Side-chain swaps in an antibody Fv against an ArsR-type protein

The target was an HTH arsR-type domain-containing protein from Lachnospiraceae, possibly one domain of the full protein.

Target sequence: MDDKAMLNQFAACRKLLSALGDETRQMIITVLASADCKEGMRVGEITERTHLSRPAVSHHLKILLDTEVIGLRRQATMNFYYLELGGAWGELVTLVNHIEELRKICECEEE

Starting Fv, numbered sequentially along each chain (H: marks heavy-chain residues, L: light-chain residues, and target residues have no prefix): VH: EVQLQQSGPVLVKPGASVKISCKASGYDFEDYGMHWVRQSNGKSLEWIGRIYAEHDVPSYKHNFKDKASLTVDKSSSTAYMELHSLTSEDSAVYYCARDTFDYWGQGTTLTVSS VL: QAVVTQESALTTSPGETVTLTCRSSTGPVTKYNGANWVQEKPDHLFTGLIAGTSNRLPGVPARFSGSLIGDKAALTITGAQTEDEAIYFCALEVSLRYVFGGGTKLTVL

Predicted structure:
Amino acid sequence: MDDKAMLNQFAACRKLLSALGDETRQMIITVLASADCKEGMRVGEITERTHLSRPAVSHHLKILLDTEVIGLRRQATMNFYYLELGGAWGELVTLVNHIEELRKICECEEE
Amino acid sequence: EVQLQQSGPVLVKPGASVKISCKASGYDFEDYGMHWVRQSNGKSLEWIGRIYAEHDVPSYKHNFKDKASLTVDKSSSTAYMELHSLTSEDSAVYYCARDTFDYWGQGTTLTVSS
Amino acid sequence: QAVVTQESALTTSPGETVTLTCRSSTGPVTKYNGANWVQEKPDHLFTGLIAGTSNRLPGVPARFSGSLIGDKAALTITGAQTEDEAIYFCALEVSLRYVFGGGTKLTVL
Repeated sequence: MDDKAMLNQFAACRKLLSALGDETRQMIITVLASADCKEGMRVGEITERTHLSRPAVSHHLKILLDTEVIGLRRQATMNFYYLELGGAWGELVTLVNHIEELRKICECEEE
Repeated sequence: EVQLQQSGPVLVKPGASVKISCKASGYDFEDYGMHWVRQSNGKSLEWIGRIYAEHDVPSYKHNFKDKASLTVDKSSSTAYMELHSLTSEDSAVYYCARDTFDYWGQGTTLTVSS
Repeated sequence: QAVVTQESALTTSPGETVTLTCRSSTGPVTKYNGANWVQEKPDHLFTGLIAGTSNRLPGVPARFSGSLIGDKAALTITGAQTEDEAIYFCALEVSLRYVFGGGTKLTVL
């Protein structure tokens, strides 16, 4: 019922939605999710598994870092990229649940 | 070997901005992130943010996102933190630290005095 | 809004084993919080000891070790020495951001 609340939920998800709206970034996210997403992957493995050029992977990793969809953890001399599954994803779940409640309201006469 | 050399102490009035530098040497600057941390009254440490030197991507603690701006200059291996709209509550010692907090700069004392 | 809690002070003696702990208000500490231990000695001399829960950093004496114990991160000093008298901070990564504990003052008598 509060259209300011839904607008605020969209605003909280803006970076995440922008990051998810690209096919190449969806591939990278999928590759990171298919392994132990919390341990992460080095850029060489991401490049190998996505079959993308190294410059293309680096470009999209920068965007995923800036939008906080992924993190970067250094262990010894290696950098591991990993999915960040907190914060922003929780905001997306909240938005989706709000939309689902609206859908139920619009369909209430048949239920 | 690994050294982080910070700019000198700063005394400013409330409302001013200041830019603190952290010159790195002894390692490949782009391979590491740089953290910024402050210590008030010689007590607790507050994490301000981190910048990934390779990607030039900063992240901030939520209460510092409008207070601090983190940048890097890869050609000089220098990280910068600009602090905005200073108040007396921002008086502290500010440190740069290489990711994962292994090497620390010597600290920069910031005094905000009316 | 995560809060990281450490003992405020501990006292030990040379040769003794002492364990410092680091707890998170958001839940159990896991290896993904990256429990990082930092030593502050007089004159604001900060040095990293442990990163990634258990990885001893170069040049750090072997008597320092990091681990997870129950729901907490732990720094163990096996055979404490008088020069280990310092303040020890832990830092945890929570949702891409770091939170420092209040620090533990270790006294070695």

Nothing here was measured: every structure and every effect on binding is a computed prediction.

Trial 1 made the swaps L:Y32T and L:L96P in the starting design. Predicted binding was greatly reduced, and the pair was dropped. L:Y32 in CDR-L1 had rested against target K38, and L:L96 in CDR-L3 against E68, Y82 and E84. The variant could not be placed reliably on the target, so its contacts were unknown. Threonine offers less surface than tyrosine and proline constrains the backbone, so either could have been responsible.

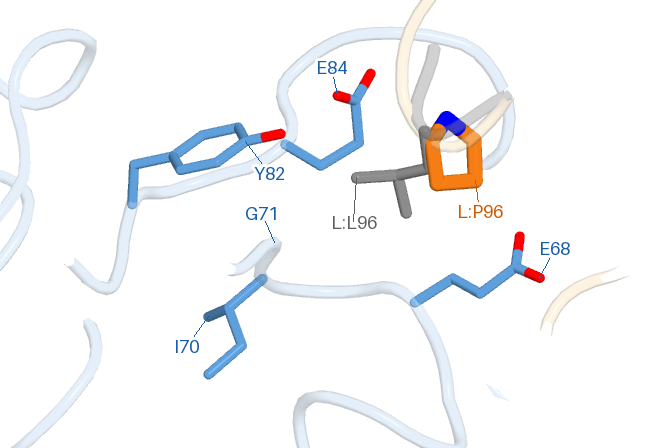
L:L96P laid onto the earlier design's pose near E68, Y82 and E84, with the old side chain gray, the new one orange and target residues blue. Here and below, any dashes link polar atoms that lie close in one sampled model; the text goes by what most predictions agree on, which may be fewer bonds.

Trial 2 tested L:N55E in CDR-L2. Predicted binding was essentially unchanged, and the starting design remained the best design so far. The asparagine had no consistent contact with the target, and the longer glutamate only grazed Q75 and A76, apparently too lightly to matter.

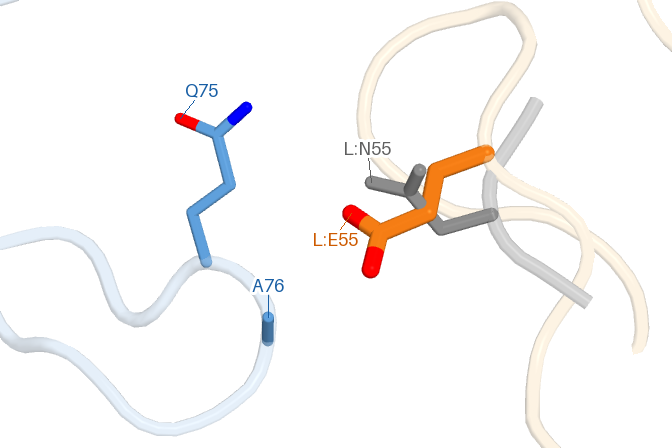
L:N55E beside target Q75 and A76.

Trial 3 paired H:T100I in CDR-H3 with L:S95E in CDR-L3. The combination was computed to be highly unfavorable and was discarded. H:T100 had no lasting target contact, while L:S95 brushed E84 and G87. No dependable binding pose emerged. A glutamate near E84 could repel it, but the bulkier, nonpolar isoleucine might equally have disturbed CDR-H3.

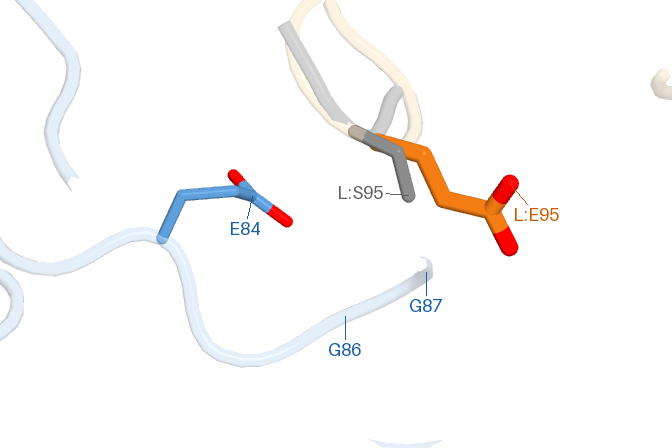
L:S95E laid onto the earlier design's pose near target E84, G86 and G87.

In trial 4, the swap was L:Y32H. It left predicted binding about the same and was not kept. Like tyrosine, histidine lay against K38, and it added a hydrogen bond involving the backbone. Either flat ring seemed able to cover the lysine's long side chain, with no evident gain from the extra bond.

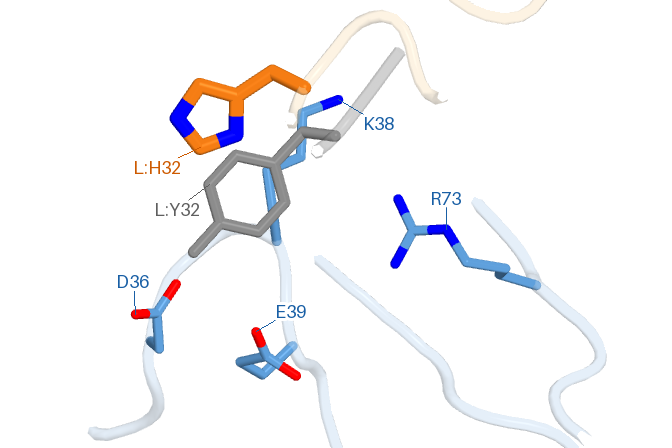
L:Y32H with target D36, K38, E39 and R73.

Trial 5 combined L:E93D and L:L96Y, both in CDR-L3. The variant was expected to be a much weaker binder and was set aside. L:E93 had hydrogen-bonded to Y82, which L:L96 also touched, and the new complex was too uncertain to interpret. Aspartate keeps the charge but may fall short of Y82, while tyrosine may crowd the leucine's space. The two effects could not be separated.

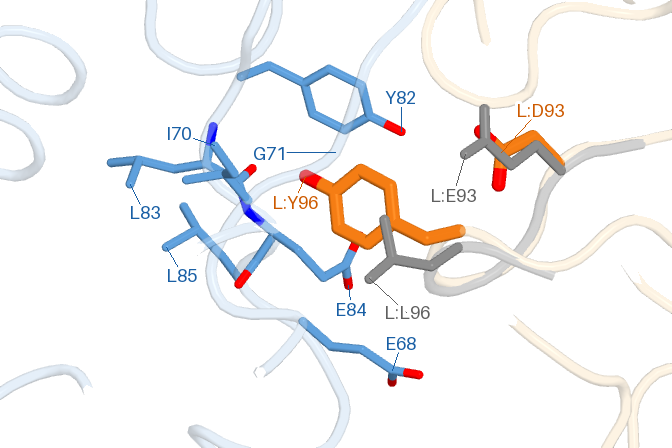
L:L96Y and L:E93D laid onto the earlier design's pose near target E68, Y82 and E84.

Trial 6 reversed a charge in CDR-L1 with L:K31E. The swap was computed to be roughly neutral and was not adopted. The lysine had formed a salt bridge with E39, whereas the glutamate made no persistent contact. That bridge therefore seemed to contribute little, as is common when charged side chains can turn toward water instead.

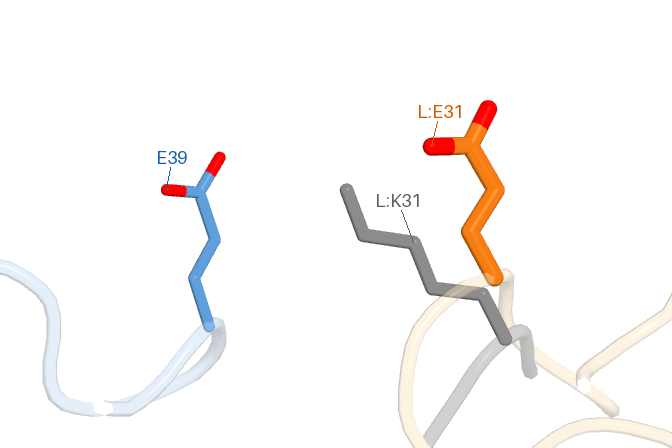
L:K31E near target E39.

Trial 7 introduced H:Y52F and L:Y32M. Predicted binding fell sharply, and neither was retained. H:Y52 in CDR-H2 had lain against L65 and L72 and hydrogen-bonded to the L72 backbone. Phenylalanine lacks the hydroxyl for that bond, and methionine replaced the ring over K38 with a flexible chain. With no trustworthy pose and both swaps made together, the cause stayed open.

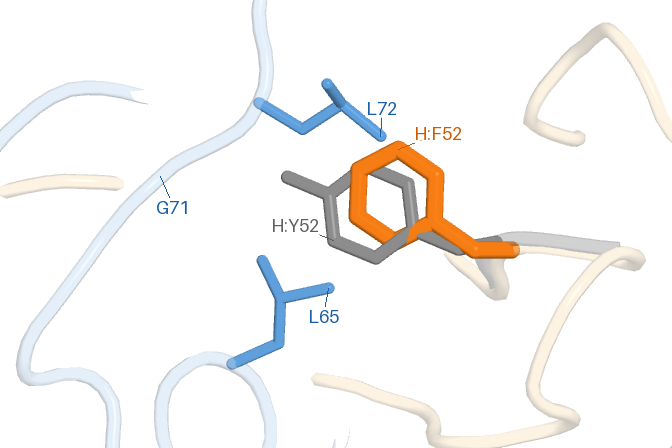
H:Y52F laid onto the earlier design's pose near target L65, G71 and L72.

Trial 8 made H:Y32F in CDR-H1 and H:H55Y in CDR-H2. Predicted binding hardly moved, so the starting design stayed in place. Phenylalanine leaned on R74 as tyrosine had. H:Y55 kept the histidine's contacts with K62, L65 and Y81, including the backbone hydrogen bond with K62 and the hydrogen bond to Y81, and also reached S58. The new rings appeared to do much the same work as the old ones.

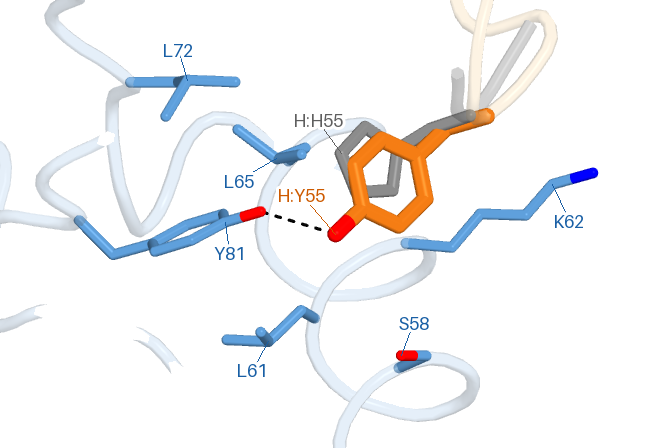
H:H55Y among target S58, K62, L65 and Y81.

Trial 9 tested L:E93V alone. It was computed to be strongly unfavorable and was rejected. Valine cannot make the glutamate's hydrogen bond to Y82, and the variant found no well-defined position on the target. Together with the aspartate variant in trial 5, this suggested that the position needs both reach and a polar tip, though only the valine was tested in isolation.

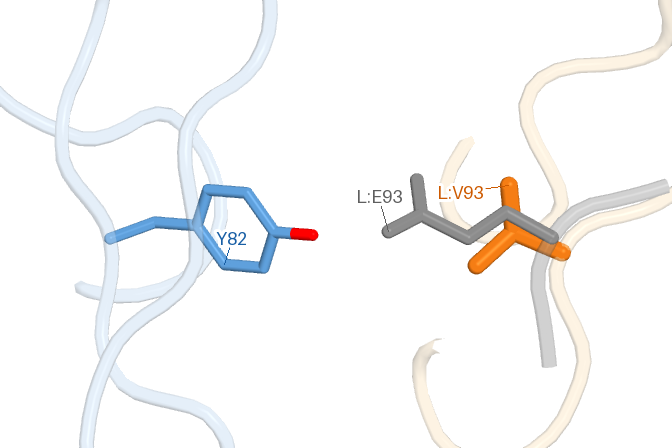
L:E93V laid onto the earlier design's pose near target Y82.

Trial 10 placed H:A53V in CDR-H2. This variant was expected to be a much stronger binder and became the best design so far. Neither alanine nor valine made a sustained contact with the target, so direct contacts did not explain the gain. The larger, branched side chain may have steadied the loop carrying H:Y52, H:H55 and H:V57, which met the target around L65.

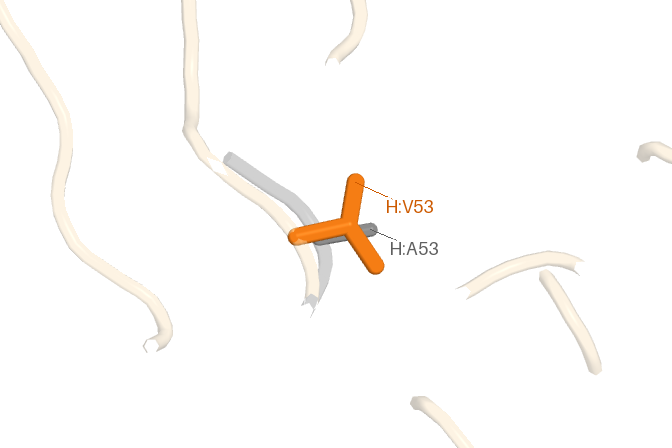
H:A53V, with no target residue close enough to be drawn.

Trial 11 added L:R97Y in CDR-L3 to the H:A53V design. Predicted binding was about level, and the swap was left out. The arginine's salt bridge with E68 became a hydrogen bond from tyrosine. Elsewhere, H:D99 gained a hydrogen bond to the R74 backbone and L:E93 a salt bridge with R73, while H:D56 lost a backbone hydrogen bond with K62. These shifts may have offset one another, and a positive charge facing E68 did not appear essential.

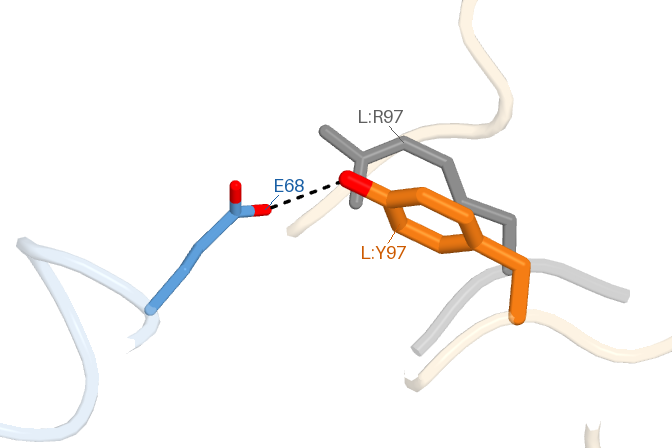
L:R97Y beside target E68.

Trial 12 tried H:H55Y by itself on the H:A53V design. It made no appreciable difference to predicted binding and was not carried forward. Tyrosine preserved the hydrogen bonds with K62 and Y81 and extended the packing beyond K62 and L65 to S58, L61 and Y81. H:D56 again lost its backbone hydrogen bond with K62. As in trial 8, covering more of this helix brought no net benefit.

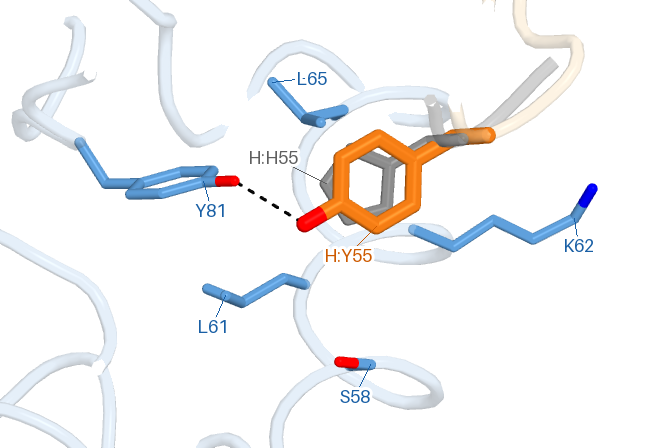
H:H55Y among target S58, L61, K62, L65 and Y81.

Trial 13 combined H:S59T in CDR-H2 with L:N55E. Predicted binding improved, and both swaps joined H:A53V in the best design so far. Threonine only skimmed E68, as serine had. L:E55 hydrogen-bonded to the A76 backbone, where asparagine had made no regular contact, while L:L96 lost its packing against Y82. The new bond was a plausible contributor, but L:N55E alone had been neutral in the starting design, so neither swap could be given the credit.

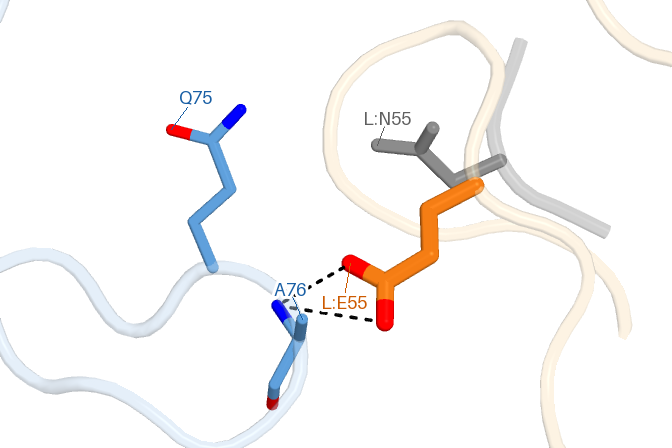
L:N55E beside target Q75 and A76.

Trial 14 made the single swap L:L96K. The variant was expected to be a far weaker binder and was dropped. Leucine had sat against E68 and E84, so a positive charge might have seemed a good match, yet no reliable pose was obtained. The leucine probably supplied a compact nonpolar fit that a long, charged side chain could not replace. This also fitted the paired proline and tyrosine variants.

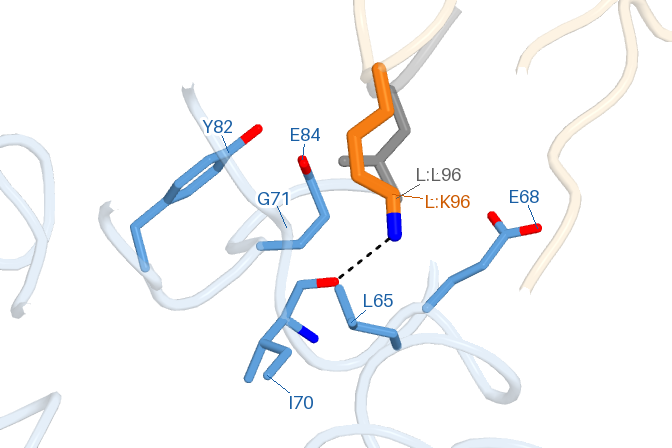
L:L96K near target E68, Y82 and E84.

Trial 15 paired H:E54M in CDR-H2 with L:L96W. Together they were computed to be very unfavorable, and neither was kept. H:E54 had made only glancing contact with Y81, and L:L96 had rested against E68 and E84. The variant's placement was uncertain. Tryptophan may have been too bulky for a site that seemed to suit leucine's shape, although losing the charge of H:E54 could also have mattered.

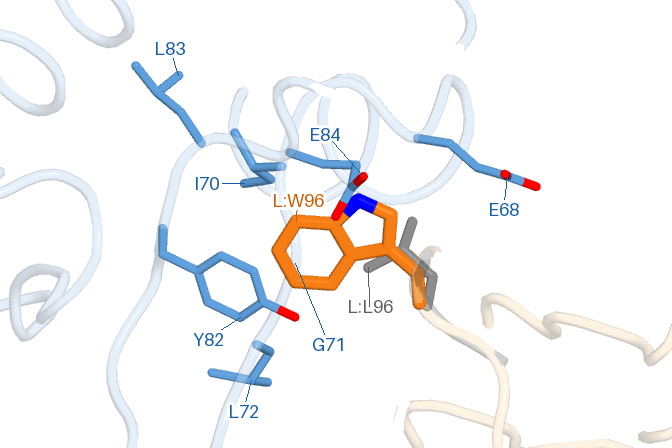
L:L96W laid onto the earlier design's pose near target E68, Y82 and E84.

Trial 16 tested H:Y32R. The variant was expected to be a stronger binder and became the best design so far. Tyrosine had lain against R74 and hydrogen-bonded to it. Arginine kept the packing but lost that bond and brought like charges close together. Meanwhile H:D31 gained a salt bridge with R74 and a hydrogen bond to N79, and H:T100 came to rest against R74. Arginines can stack despite their charge, especially beside an acid, and these neighboring gains may have outweighed the repulsion.

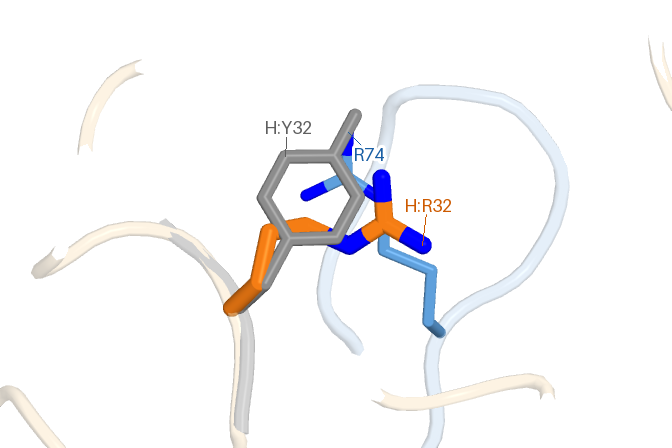
H:Y32R beside target R74.

The best design overall carried H:Y32R, H:A53V, H:S59T and L:N55E, and its predicted binding was greatly improved over the start. In its confidently modelled interface, L:L96 again touched Y82, and H:E54 formed a salt bridge with target R54.

Final design: VH: EVQLQQSGPVLVKPGASVKISCKASGYDFEDRGMHWVRQSNGKSLEWIGRIYVEHDVPTYKHNFKDKASLTVDKSSSTAYMELHSLTSEDSAVYYCARDTFDYWGQGTTLTVSS VL: QAVVTQESALTTSPGETVTLTCRSSTGPVTKYNGANWVQEKPDHLFTGLIAGTSERLPGVPARFSGSLIGDKAALTITGAQTEDEAIYFCALEVSLRYVFGGGTKLTVL

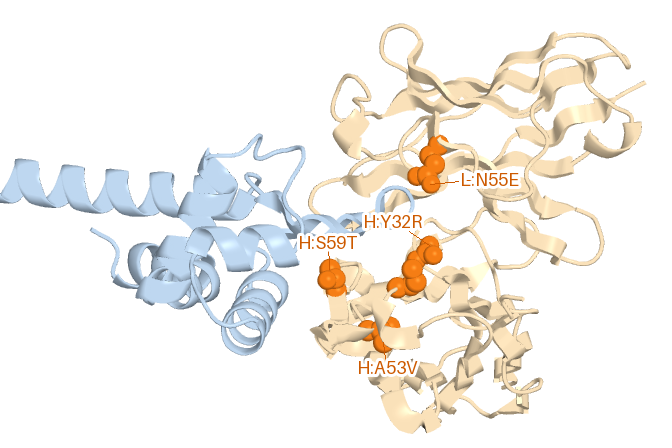
The whole final complex, with the target pale blue, the binder pale orange and the side chains that differ from the start as orange spheres.

Against this target, the predictions favored leaving the CDR-L3 contacts around Y82 intact: a long, polar glutamate at L:93 to hydrogen-bond to Y82, and a compact nonpolar leucine at L:96 against E68, Y82 and E84. Valine at L:93 and lysine at L:96 each sharply reduced predicted binding. Aspartate at L:93 and proline or large aromatics at L:96 also looked worth avoiding, though they were tried only in pairs.

On the heavy chain, the predictions favored CDR-H2 covering L65 and its neighbors, with tyrosine at H:52, a hydrogen-bonding ring at H:55 and the nonpolar H:V57. Valine at H:53 gave the largest predicted gain without a lasting target contact of its own. Around R74, the preferred arrangement was arginine at H:32 with the acidic H:D31 and H:T100 alongside. Glutamate at L:55, reaching the A76 backbone, was favored only in a design that also had H:T59 and H:V53.

The contacts with the target's charged loop residues were more forgiving. Tyrosine or histidine at L:32 served against K38, and the salt bridges from L:K31 to E39 and from L:R97 to E68 could each be given up with little predicted cost.